User: This target's site poses a mixed chemical problem. Greasy L94, L95, V98 and L99 lie near acidic E103 and E109, while basic R64, K68, K82 and R83 sit around them. A binder has to bury the grease and still answer both kinds of charge. The target is a DUF5615 domain-containing protein from Planctomycetia, and the starting binder is an antibody Fv. I number each chain sequentially as shown, and mark binder residues H: or L:. Residues without a prefix are the target's.
Target: MQAVIRYLLDENVPHAIAHGLRQRGVEVVTASDVELLSVDDELIVEYAVTEGYVVFTQDDDFLRIHSKGEKHAGIVYSKQGKRTLGEIIRYLKLLAEVLESDEFQGQLEYY
Starting Fv: VH: QVQLQQSAAELARPGASVKMSCKASGYTFRRNYIHWIKQRPGQGLEWIGYIKLFIGLAEYNQKFRDKTTLTADKSSSTAYMQLSSLTSEDSAVYYCARQPLGTFYLDYWGQGTLVTVSA VL: QAVVTQESALTTSPGETVTLTCRSSTGLDPDLILTNWVQEKPDHLFTGLIGGTFNRAPGVPARFSGSLIGDKAALTITGAQTEDEAIYFCALIYYPHYVFGGGTKLTVL

Co-folded model of the target and the binder:
Amino acid sequence: MQAVIRYLLDENVPHAIAHGLRQRGVEVVTASDVELLSVDDELIVEYAVTEGYVVFTQDDDFLRIHSKGEKHAGIVYSKQGKRTLGEIIRYLKLLAEVLESDEFQGQLEYY
Amino acid sequence: QVQLQQSAAELARPGASVKMSCKASGYTFRRNYIHWIKQRPGQGLEWIGYIKLFIGLAEYNQKFRDKTTLTADKSSSTAYMQLSSLTSEDSAVYYCARQPLGTFYLDYWGQGTLVTVSA
Amino acid sequence: QAVVTQESALTTSPGETVTLTCRSSTGLDPDLILTNWVQEKPDHLFTGLIGGTFNRAPGVPARFSGSLIGDKAALTITGAQTEDEAIYFCALIYYPHYVFGGGTKLTVL
């Protein structure tokens, strides 16, 4: 598969990250874009698996999904306050440049 | 056949720096993390950090952040760890270990590099 | 920083089932913490056995299994063999940080 990494941003992720990624040519959707506001995290992950999105989140509930062995198409986690918005945007762009989506299936990446 | 070959033992004086290597063979180098682990005589294992070979960025145990620098060279399939401002507390065996991308385990370990710091 | 505690030594016999445990001083949140198990054989031969609490590395014999028992991570050897005599380290992972236990020396008599 030739698929480029595409991101789904959890509802609590600042919208500036979506805008910065789009300006840099990275495909990204927010929970608002796909009408998944105020839904269980498992539904967000299920949607991401179906549509081929890597989830970017700052919510450690997604770490629980990973540690329980539940299927996902990849998760990037960044603890709130650890990184600036600009650092996150640059990292997610670089990650999408160096890996394909099939290489990232089921991976938990911490930044 | 996966192998991690580490560089030879180092003898150094306090205040010096050493740089050790971990050369990989038998697998795709960049699709891995390389972890570095310290073992002092009669003591357990202490995690230093890892380098994400696919992106070239490192994460460190805070204890070692000012002590260590992790790097890699894709063309030679080699990861490096530099220890700076050596003290006797740095005398230990240092291991590299790989974690394949998409997995949970540190499956293959190098044989270790002994660092001895003495006046 | 958390201290990870393991039994210092255990003795078993060939064919017996033995369980090694791994506990955090600050309490284990089994839903957030991943666990690795590593075997050290003589001459500093380290091999990864288990990662992600439950997942055997390729080539690891099926007699090795990882689990959670209450607030502890566990490594069980079902039908221990003499070649399983080794030191076993666990590591608790609060991504990205690993904290190793002191190791359990397993003797198989």
How does this baseline engage the site, and how firm is the evidence?

Advisor: The heavy chain covers the greasy patch and the acids, while L:D29 and L:D31 face R64. Everything here, structures and binding outcomes alike, is estimated computationally from predicted interfaces; none of it has been measured.

User: Start with H:R31V. H:R31, in CDR-H1, packs against E103 and forms a salt bridge with it. Should H:R31V be considered a gain-of-binding variant?

Advisor: No, it is predicted to lose binding, so the baseline stays. V31 packs against V98 instead, and the pose shifts. The likely reason is charge: valine cannot pair with acidic E103.

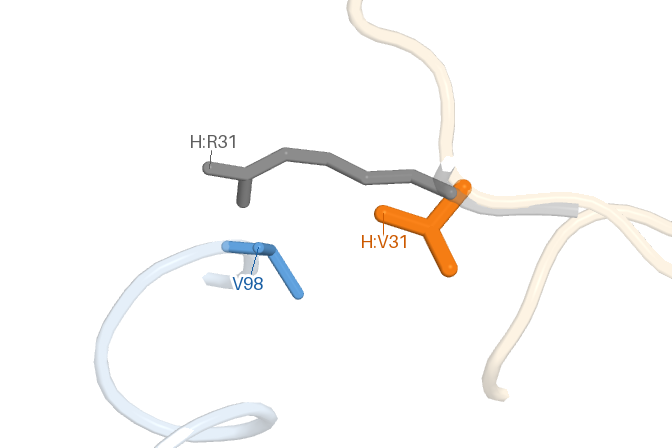
H:R31V beside target V98, with the old side chain in gray, the new one in orange and the target's residues in blue. Throughout, dashed lines are the polar contacts of just the one model drawn; a bond that most other predictions lack is treated as absent in the text.

User: Now H:R31A+H:I55W+L:Y95M. H:R31 has the same E103 contacts, H:I55 in CDR-H2 packs on Y91, L94 and L95, and L:Y95 in CDR-L3 packs on L108 and Y110. Tell me whether this mutant gains or loses affinity for the target.

Advisor: It loses affinity, by prediction, and the baseline is unchanged. W55 and M95 keep the packing partners of the residues they replace, but A31 makes only slight contact with V98. The missing salt bridge to E103 may matter here too, though the three mutations cannot be separated.

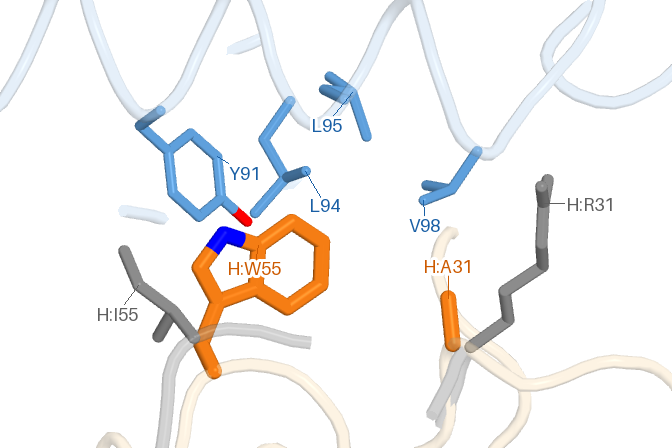
H:I55W and H:R31A near target residues Y91, L94, L95 and V98.

User: Next is H:F54P+H:G102F+L:Y95N. H:F54 in CDR-H2 packs on L95, L99 and E109. H:G102 in CDR-H3 makes a backbone H-bond to Q107, and L:Y95 packs on L108 and Y110. If these were made, would binding to the target suffer?

Advisor: No, it would be expected to hold steady. With no improvement, the baseline stays. P54 is left with little more than a brush against V98, and N95 keeps only Y110, while F102 packs on L99, F104 and Q107. H:R30 loses its contacts with V98 and E103 as the pose shifts. The bulky new aromatic at 102 may offset losses elsewhere, but the mixture hides each mutation's share.

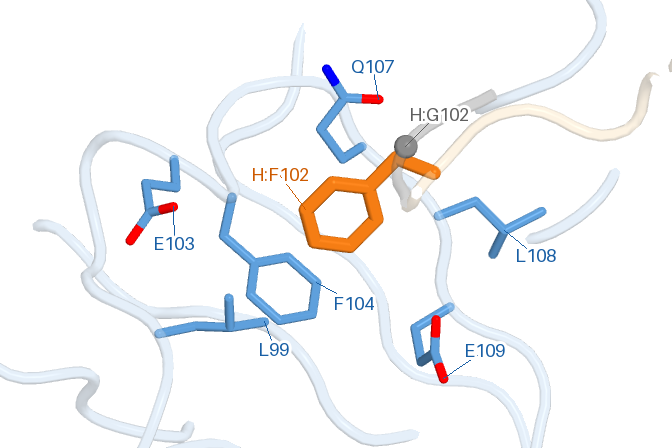
H:G102F among target residues L99, E103, F104, Q107, L108 and E109.

User: Take H:R31M+H:F54I+H:L101V. H:R31 pairs with E103, H:F54 packs on L95, L99 and E109, and H:L101 in CDR-H3 packs on L99 and Q107. Should this be considered a gain-of-binding variant?

Advisor: No, the prediction is a large loss of binding, and the baseline stands. M31 packs on L99, I54 packs on V98, and V101 has only a marginal contact with E109. The mutant gives up the arginine's charge and some greasy bulk together, a plausible cause that can't be pinned on one mutation.

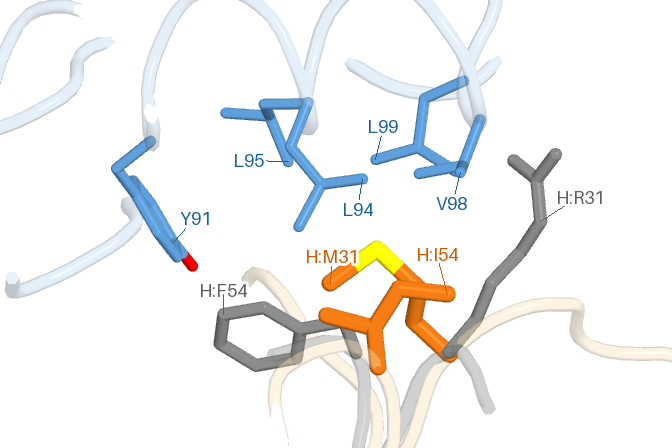
H:F54I and H:R31M near target residues Y91, L94, L95, V98 and L99.

User: What about H:L101K alone? The leucine packs on L99 and Q107. Tell me whether the H:L101K variant gains or loses affinity for the target.

Advisor: It is predicted to lose affinity, so the leucine stays in the baseline. Yet K101 still packs on L99 and adds H-bonds to Q107 and to the backbone of E103. Elsewhere, H:Y33 loses its H-bond to Q107, and L:Y95 and L:P96 lose packing. Placing a charge beside greasy L99 probably costs more than the new H-bonds return.

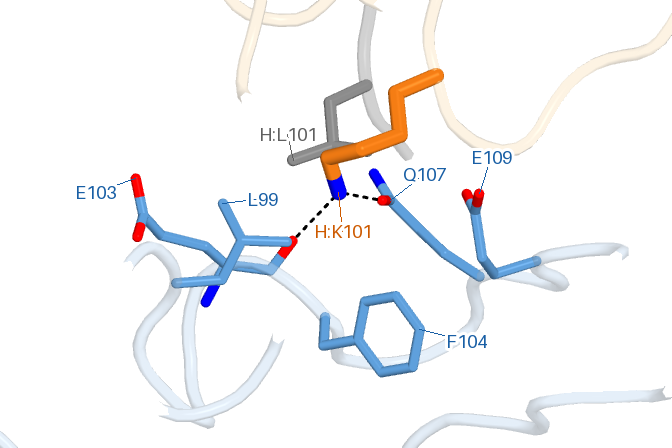
H:L101K near target residues L99, E103, F104, Q107 and E109.

User: Now L:Y95T by itself, where the tyrosine packs on L108 and Y110. If L:Y95T were made, would binding to the target suffer?

Advisor: Yes, binding would be expected to suffer badly, and the baseline keeps its tyrosine. The model finds no reliable placement for this mutant, so there are no new contacts to interpret. Threonine is much smaller and has no aromatic ring, which may leave L108 and Y110 poorly covered.

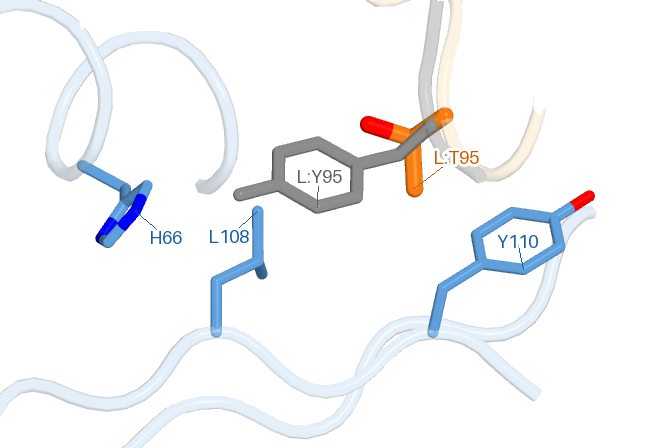
L:Y95T, laid onto the earlier design's pose, near target residues H66, L108 and Y110.

User: Consider H:F54A. The phenylalanine packs on L95, L99 and E109. Should H:F54A be considered a gain-of-binding variant?

Advisor: No, it is predicted to lose binding, and the baseline is kept. A54 only grazes L94. The pose shifts: H:R31 gains an H-bond to the backbone of V98, while H:R30 loses its contacts with V98 and E103. Alanine is probably too small to cover the greasy patch.

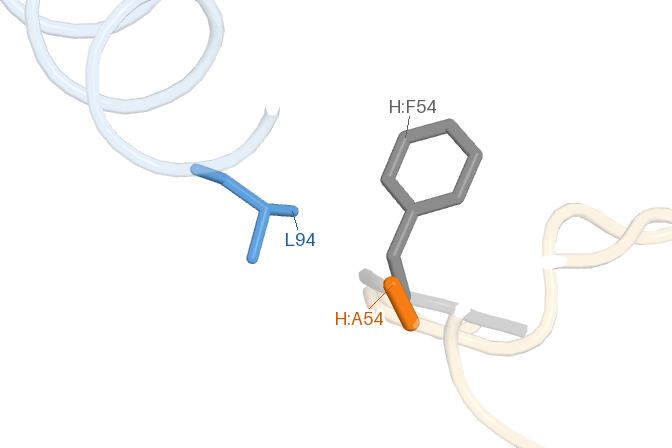
H:F54A beside target L94.

User: Next, H:Y50W+H:I55P+L:D31A. H:Y50 in CDR-H2 has only a light contact with Y110, and H:I55 packs on Y91, L94 and L95. L:D31 in CDR-L1 packs on R64 and K68, forms a salt bridge with R64 and makes a backbone H-bond to S67. Tell me whether this mutant gains or loses affinity for the target.

Advisor: It loses affinity by a wide margin, according to the prediction, so none of the three enters the baseline. No dependable pose emerges, and the new contacts are unknown. Alanine removes the negative charge facing R64, one possible contributor among three.

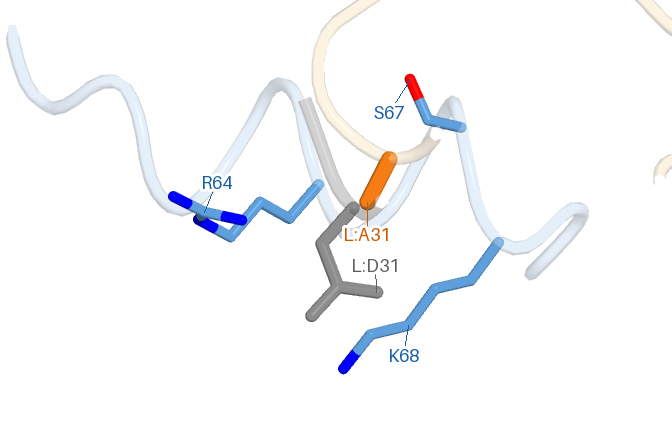
L:D31A near target residues R64, S67 and K68.

User: Then H:I55L+H:L57A+L:L32R. H:I55 packs on Y91, L94 and L95, H:L57 in CDR-H2 packs on Y91, and L:L32 in CDR-L1 packs on D60 and R64. If these were made, would binding to the target suffer?

Advisor: Yes, a severe loss is expected, and the baseline remains. The predicted pose is again too uncertain to supply contacts. The new arginine at L:32 could repel R64, but the mutations were not tested apart.

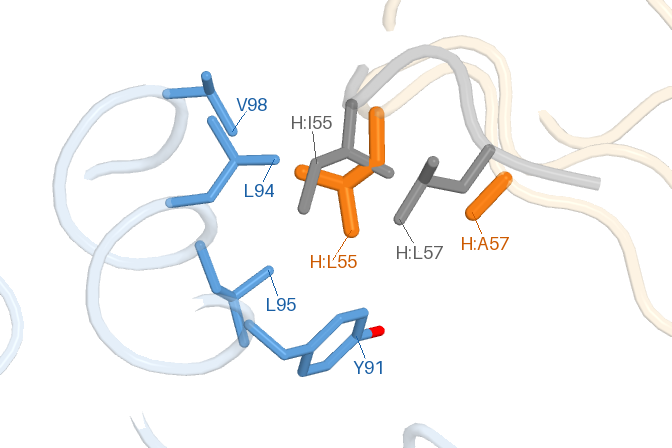
H:I55L and H:L57A near target residues Y91, L94, L95 and V98.

User: Try H:F54L, at the position where phenylalanine packs on L95, L99 and E109. Should H:F54L be considered a gain-of-binding variant?

Advisor: Yes, it is predicted to gain binding, and H:F54L joins the baseline. L54 packs on L94 and V98. The pose shifts, H:R30 lets go of V98 and E103, and H:R31 now makes an H-bond to the backbone of V98 while keeping its salt bridge with E103. Leucine may suit the patch by staying greasy while being less bulky than phenylalanine.

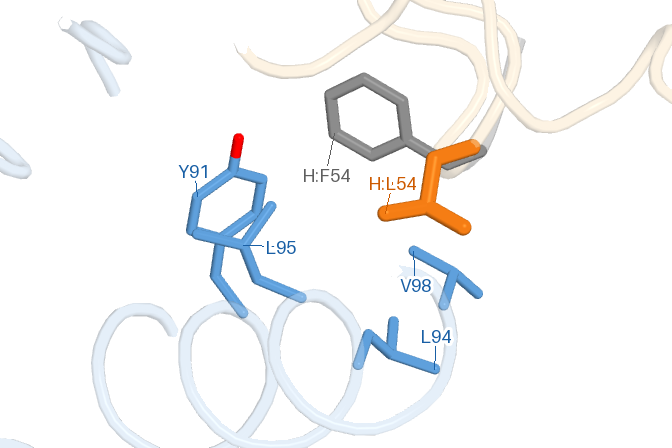
H:F54L near target residues Y91, L94, L95 and V98.

User: On that new baseline, consider H:L57Y. The leucine now has just a faint contact with R83. Tell me whether the H:L57Y variant gains or loses affinity for the target.

Advisor: It is predicted to lose affinity, so H:L57 stays. Y57 has no steady contact with the target. Since the leucine was doing so little there, the contacts don't explain the loss.

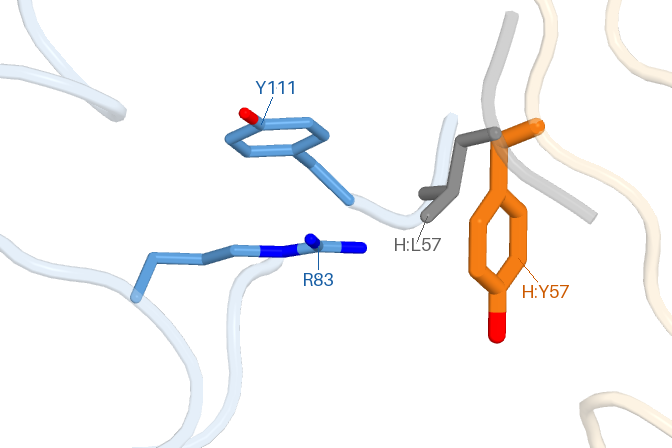
H:L57Y near target residues R83 and Y111.

User: Now H:G102K. In this baseline the glycine makes a backbone H-bond to E109. If H:G102K were made, would binding to the target suffer?

Advisor: Yes, the model expects it to suffer greatly, and the glycine is retained. K102 packs on E103, makes an H-bond to the backbone of D102, and its own backbone H-bonds to Q107 instead of E109. The pose shifts, and H:R31 loses its contacts with V98. A long, charged side chain probably disturbs the surrounding fit more than its own contacts repay.

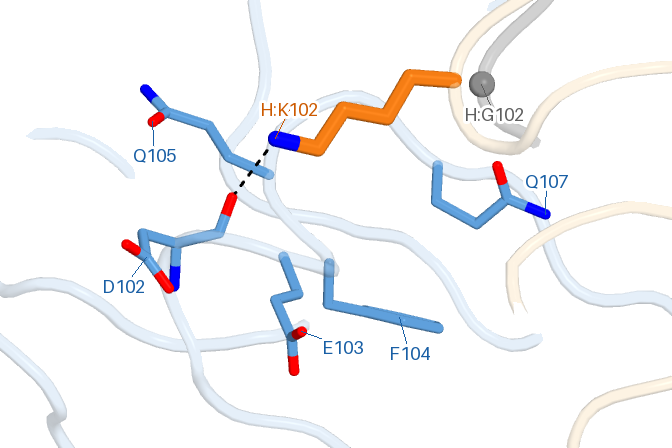
H:G102K near target residues D102, E103, F104, Q105 and Q107.

User: Next comes H:K52I+H:I55S+H:T103M. H:K52 in CDR-H2 has H-bonds to Y91 and the backbone of Y110, plus a salt bridge with E109. H:I55 packs on Y91 and Y111, and H:T103 in CDR-H3 lightly meets Q107. Should this be considered a gain-of-binding variant?

Advisor: No, the prediction is a loss of binding, and the baseline does not change. I52 has only weak contact with Y91 and Y111, S55 packs on Y91 alone, and M103 packs on Q107. Isoleucine cannot replace lysine's charge opposite E109, a likely cost, though the other mutations may contribute.

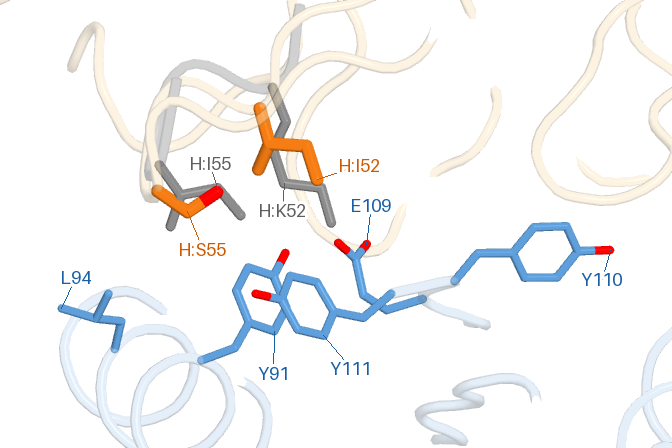
H:K52I and H:I55S near target residues Y91, L94, E109, Y110 and Y111.

User: Take H:R31A+H:L101R+L:I93Q. H:R31 packs on V98, H-bonds to its backbone and pairs with E103. H:L101 packs on L95 and L99, and L:I93 in CDR-L3 has no steady target contact. Tell me whether this mutant gains or loses affinity for the target.

Advisor: It loses affinity heavily in the prediction, leaving the baseline as it was. The pose cannot be trusted, so the new contacts stay unknown. The mutant removes a positive charge near E103 and puts one beside greasy L95 and L99, which may hurt twice, but the parts are not isolated.

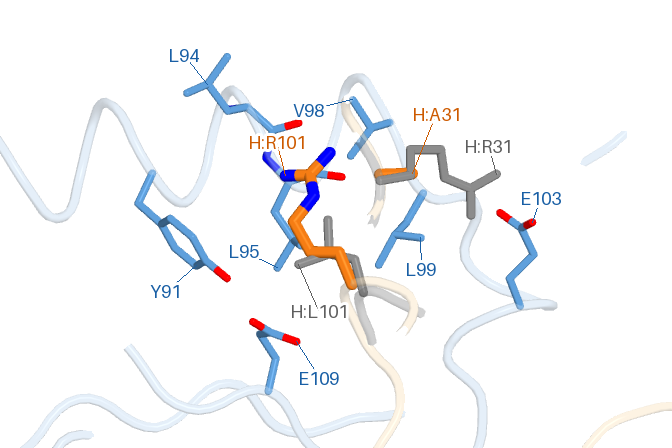
H:L101R and H:R31A, laid onto the earlier design's pose, near target residues Y91, L94, L95, V98, L99, E103 and E109.

User: Now H:K52V+H:E59D+L:Y95V. H:K52 holds Y91, E109 and the backbone of Y110. H:E59 in CDR-H2 sits loosely by K82 and R83, and L:Y95 H-bonds to K82 and packs on Y110. If these were made, would binding to the target suffer?

Advisor: Yes, a large drop in binding is predicted, and all three original residues stay. No clear pose is available to show what replaces their contacts. Valine at H:52 lacks the charge to pair with E109, which may be part of the cause.

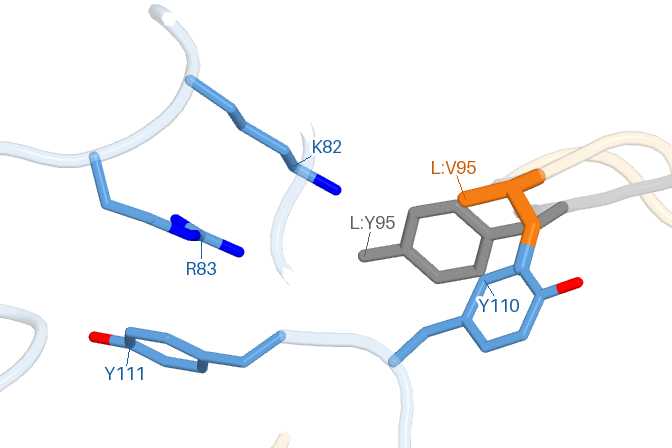
L:Y95V near target residues K82, R83, Y110 and Y111.

User: Consider H:I55V+H:F104L+L:P96G. H:I55 packs on Y91 and Y111, H:F104 in CDR-H3 packs on L108 and Y110, and L:P96 in CDR-L3 has no steady contact. Should this be considered a gain-of-binding variant?

Advisor: Yes, a large gain in binding is predicted, and all three mutations join H:F54L in the baseline. V55 touches Y91 and L94 only lightly, L104 keeps both L108 and Y110, and G96 just reaches Y110. Nearby, L:I93 now packs on Y110, while L:Y95 trades K82 and Y110 for an H-bond and packing with D60. All three new side chains are smaller, which may let the loops settle closer, but the credit can't be divided.

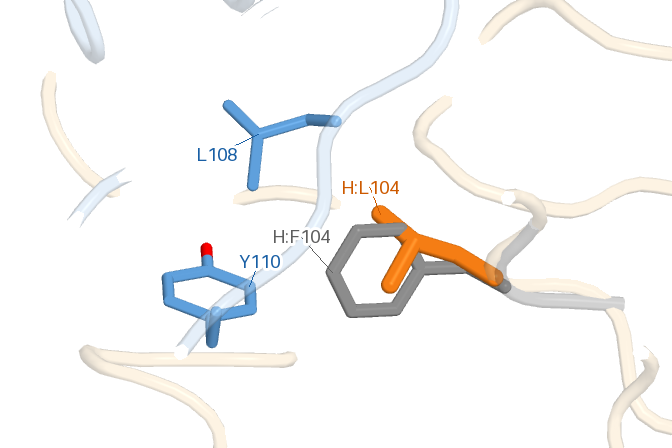
H:F104L near target residues L108 and Y110.

User: Which design is the overall best, and what is its sequence?

Advisor: It is this last mutant, which carries H:F54L, H:I55V, H:F104L and L:P96G and is predicted to bind far better than the starting Fv.
Final Fv: VH: QVQLQQSAAELARPGASVKMSCKASGYTFRRNYIHWIKQRPGQGLEWIGYIKLLVGLAEYNQKFRDKTTLTADKSSSTAYMQLSSLTSEDSAVYYCARQPLGTLYLDYWGQGTLVTVSA VL: QAVVTQESALTTSPGETVTLTCRSSTGLDPDLILTNWVQEKPDHLFTGLIGGTFNRAPGVPARFSGSLIGDKAALTITGAQTEDEAIYFCALIYYGHYVFGGGTKLTVL

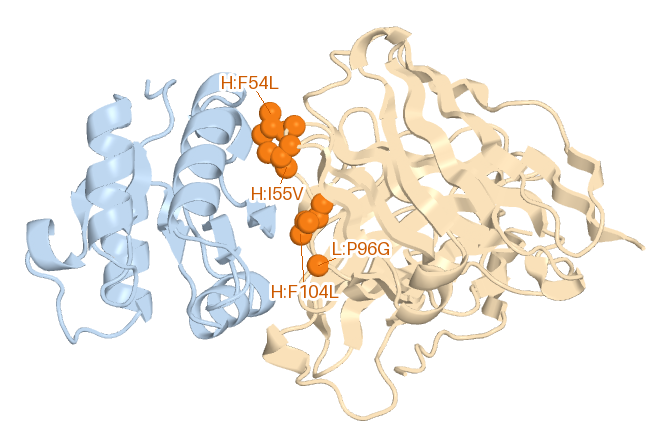
The whole final complex, with the target in pale blue, the binder in pale orange and the side chains that differ from the start as orange spheres.

User: So what does this target want from a binder?

Advisor: The predictions favor a positive charge at H:31 for E103: valine alone is worse there, and every mixture lacking the arginine also loses. Lysine at H:52 appears to serve E109 and Y91, though it was only replaced in mixtures. At H:54 they favor leucine over phenylalanine, and alanine falls short. H:101 should stay greasy against L95 and L99, since lysine costs affinity. H:104 can be leucine, facing L108 and Y110.

Keep H:102 small: lysine is costly, although phenylalanine appears in a mixture that holds steady. On the light chain, L:D29 and L:D31 suit basic R64, greasy L:L32 and L:L34 pack nearby, and L:Y95 looks valuable. Threonine there does badly, though asparagine sits in that same steady mixture. H:E59 answers K82 and R83.

The main things to avoid are losing the charges that face E103 and E109, placing a charge in the greasy patch, and shrinking H:54 to alanine. The lessons for H:55 and L:96 remain open, because neither was tested alone.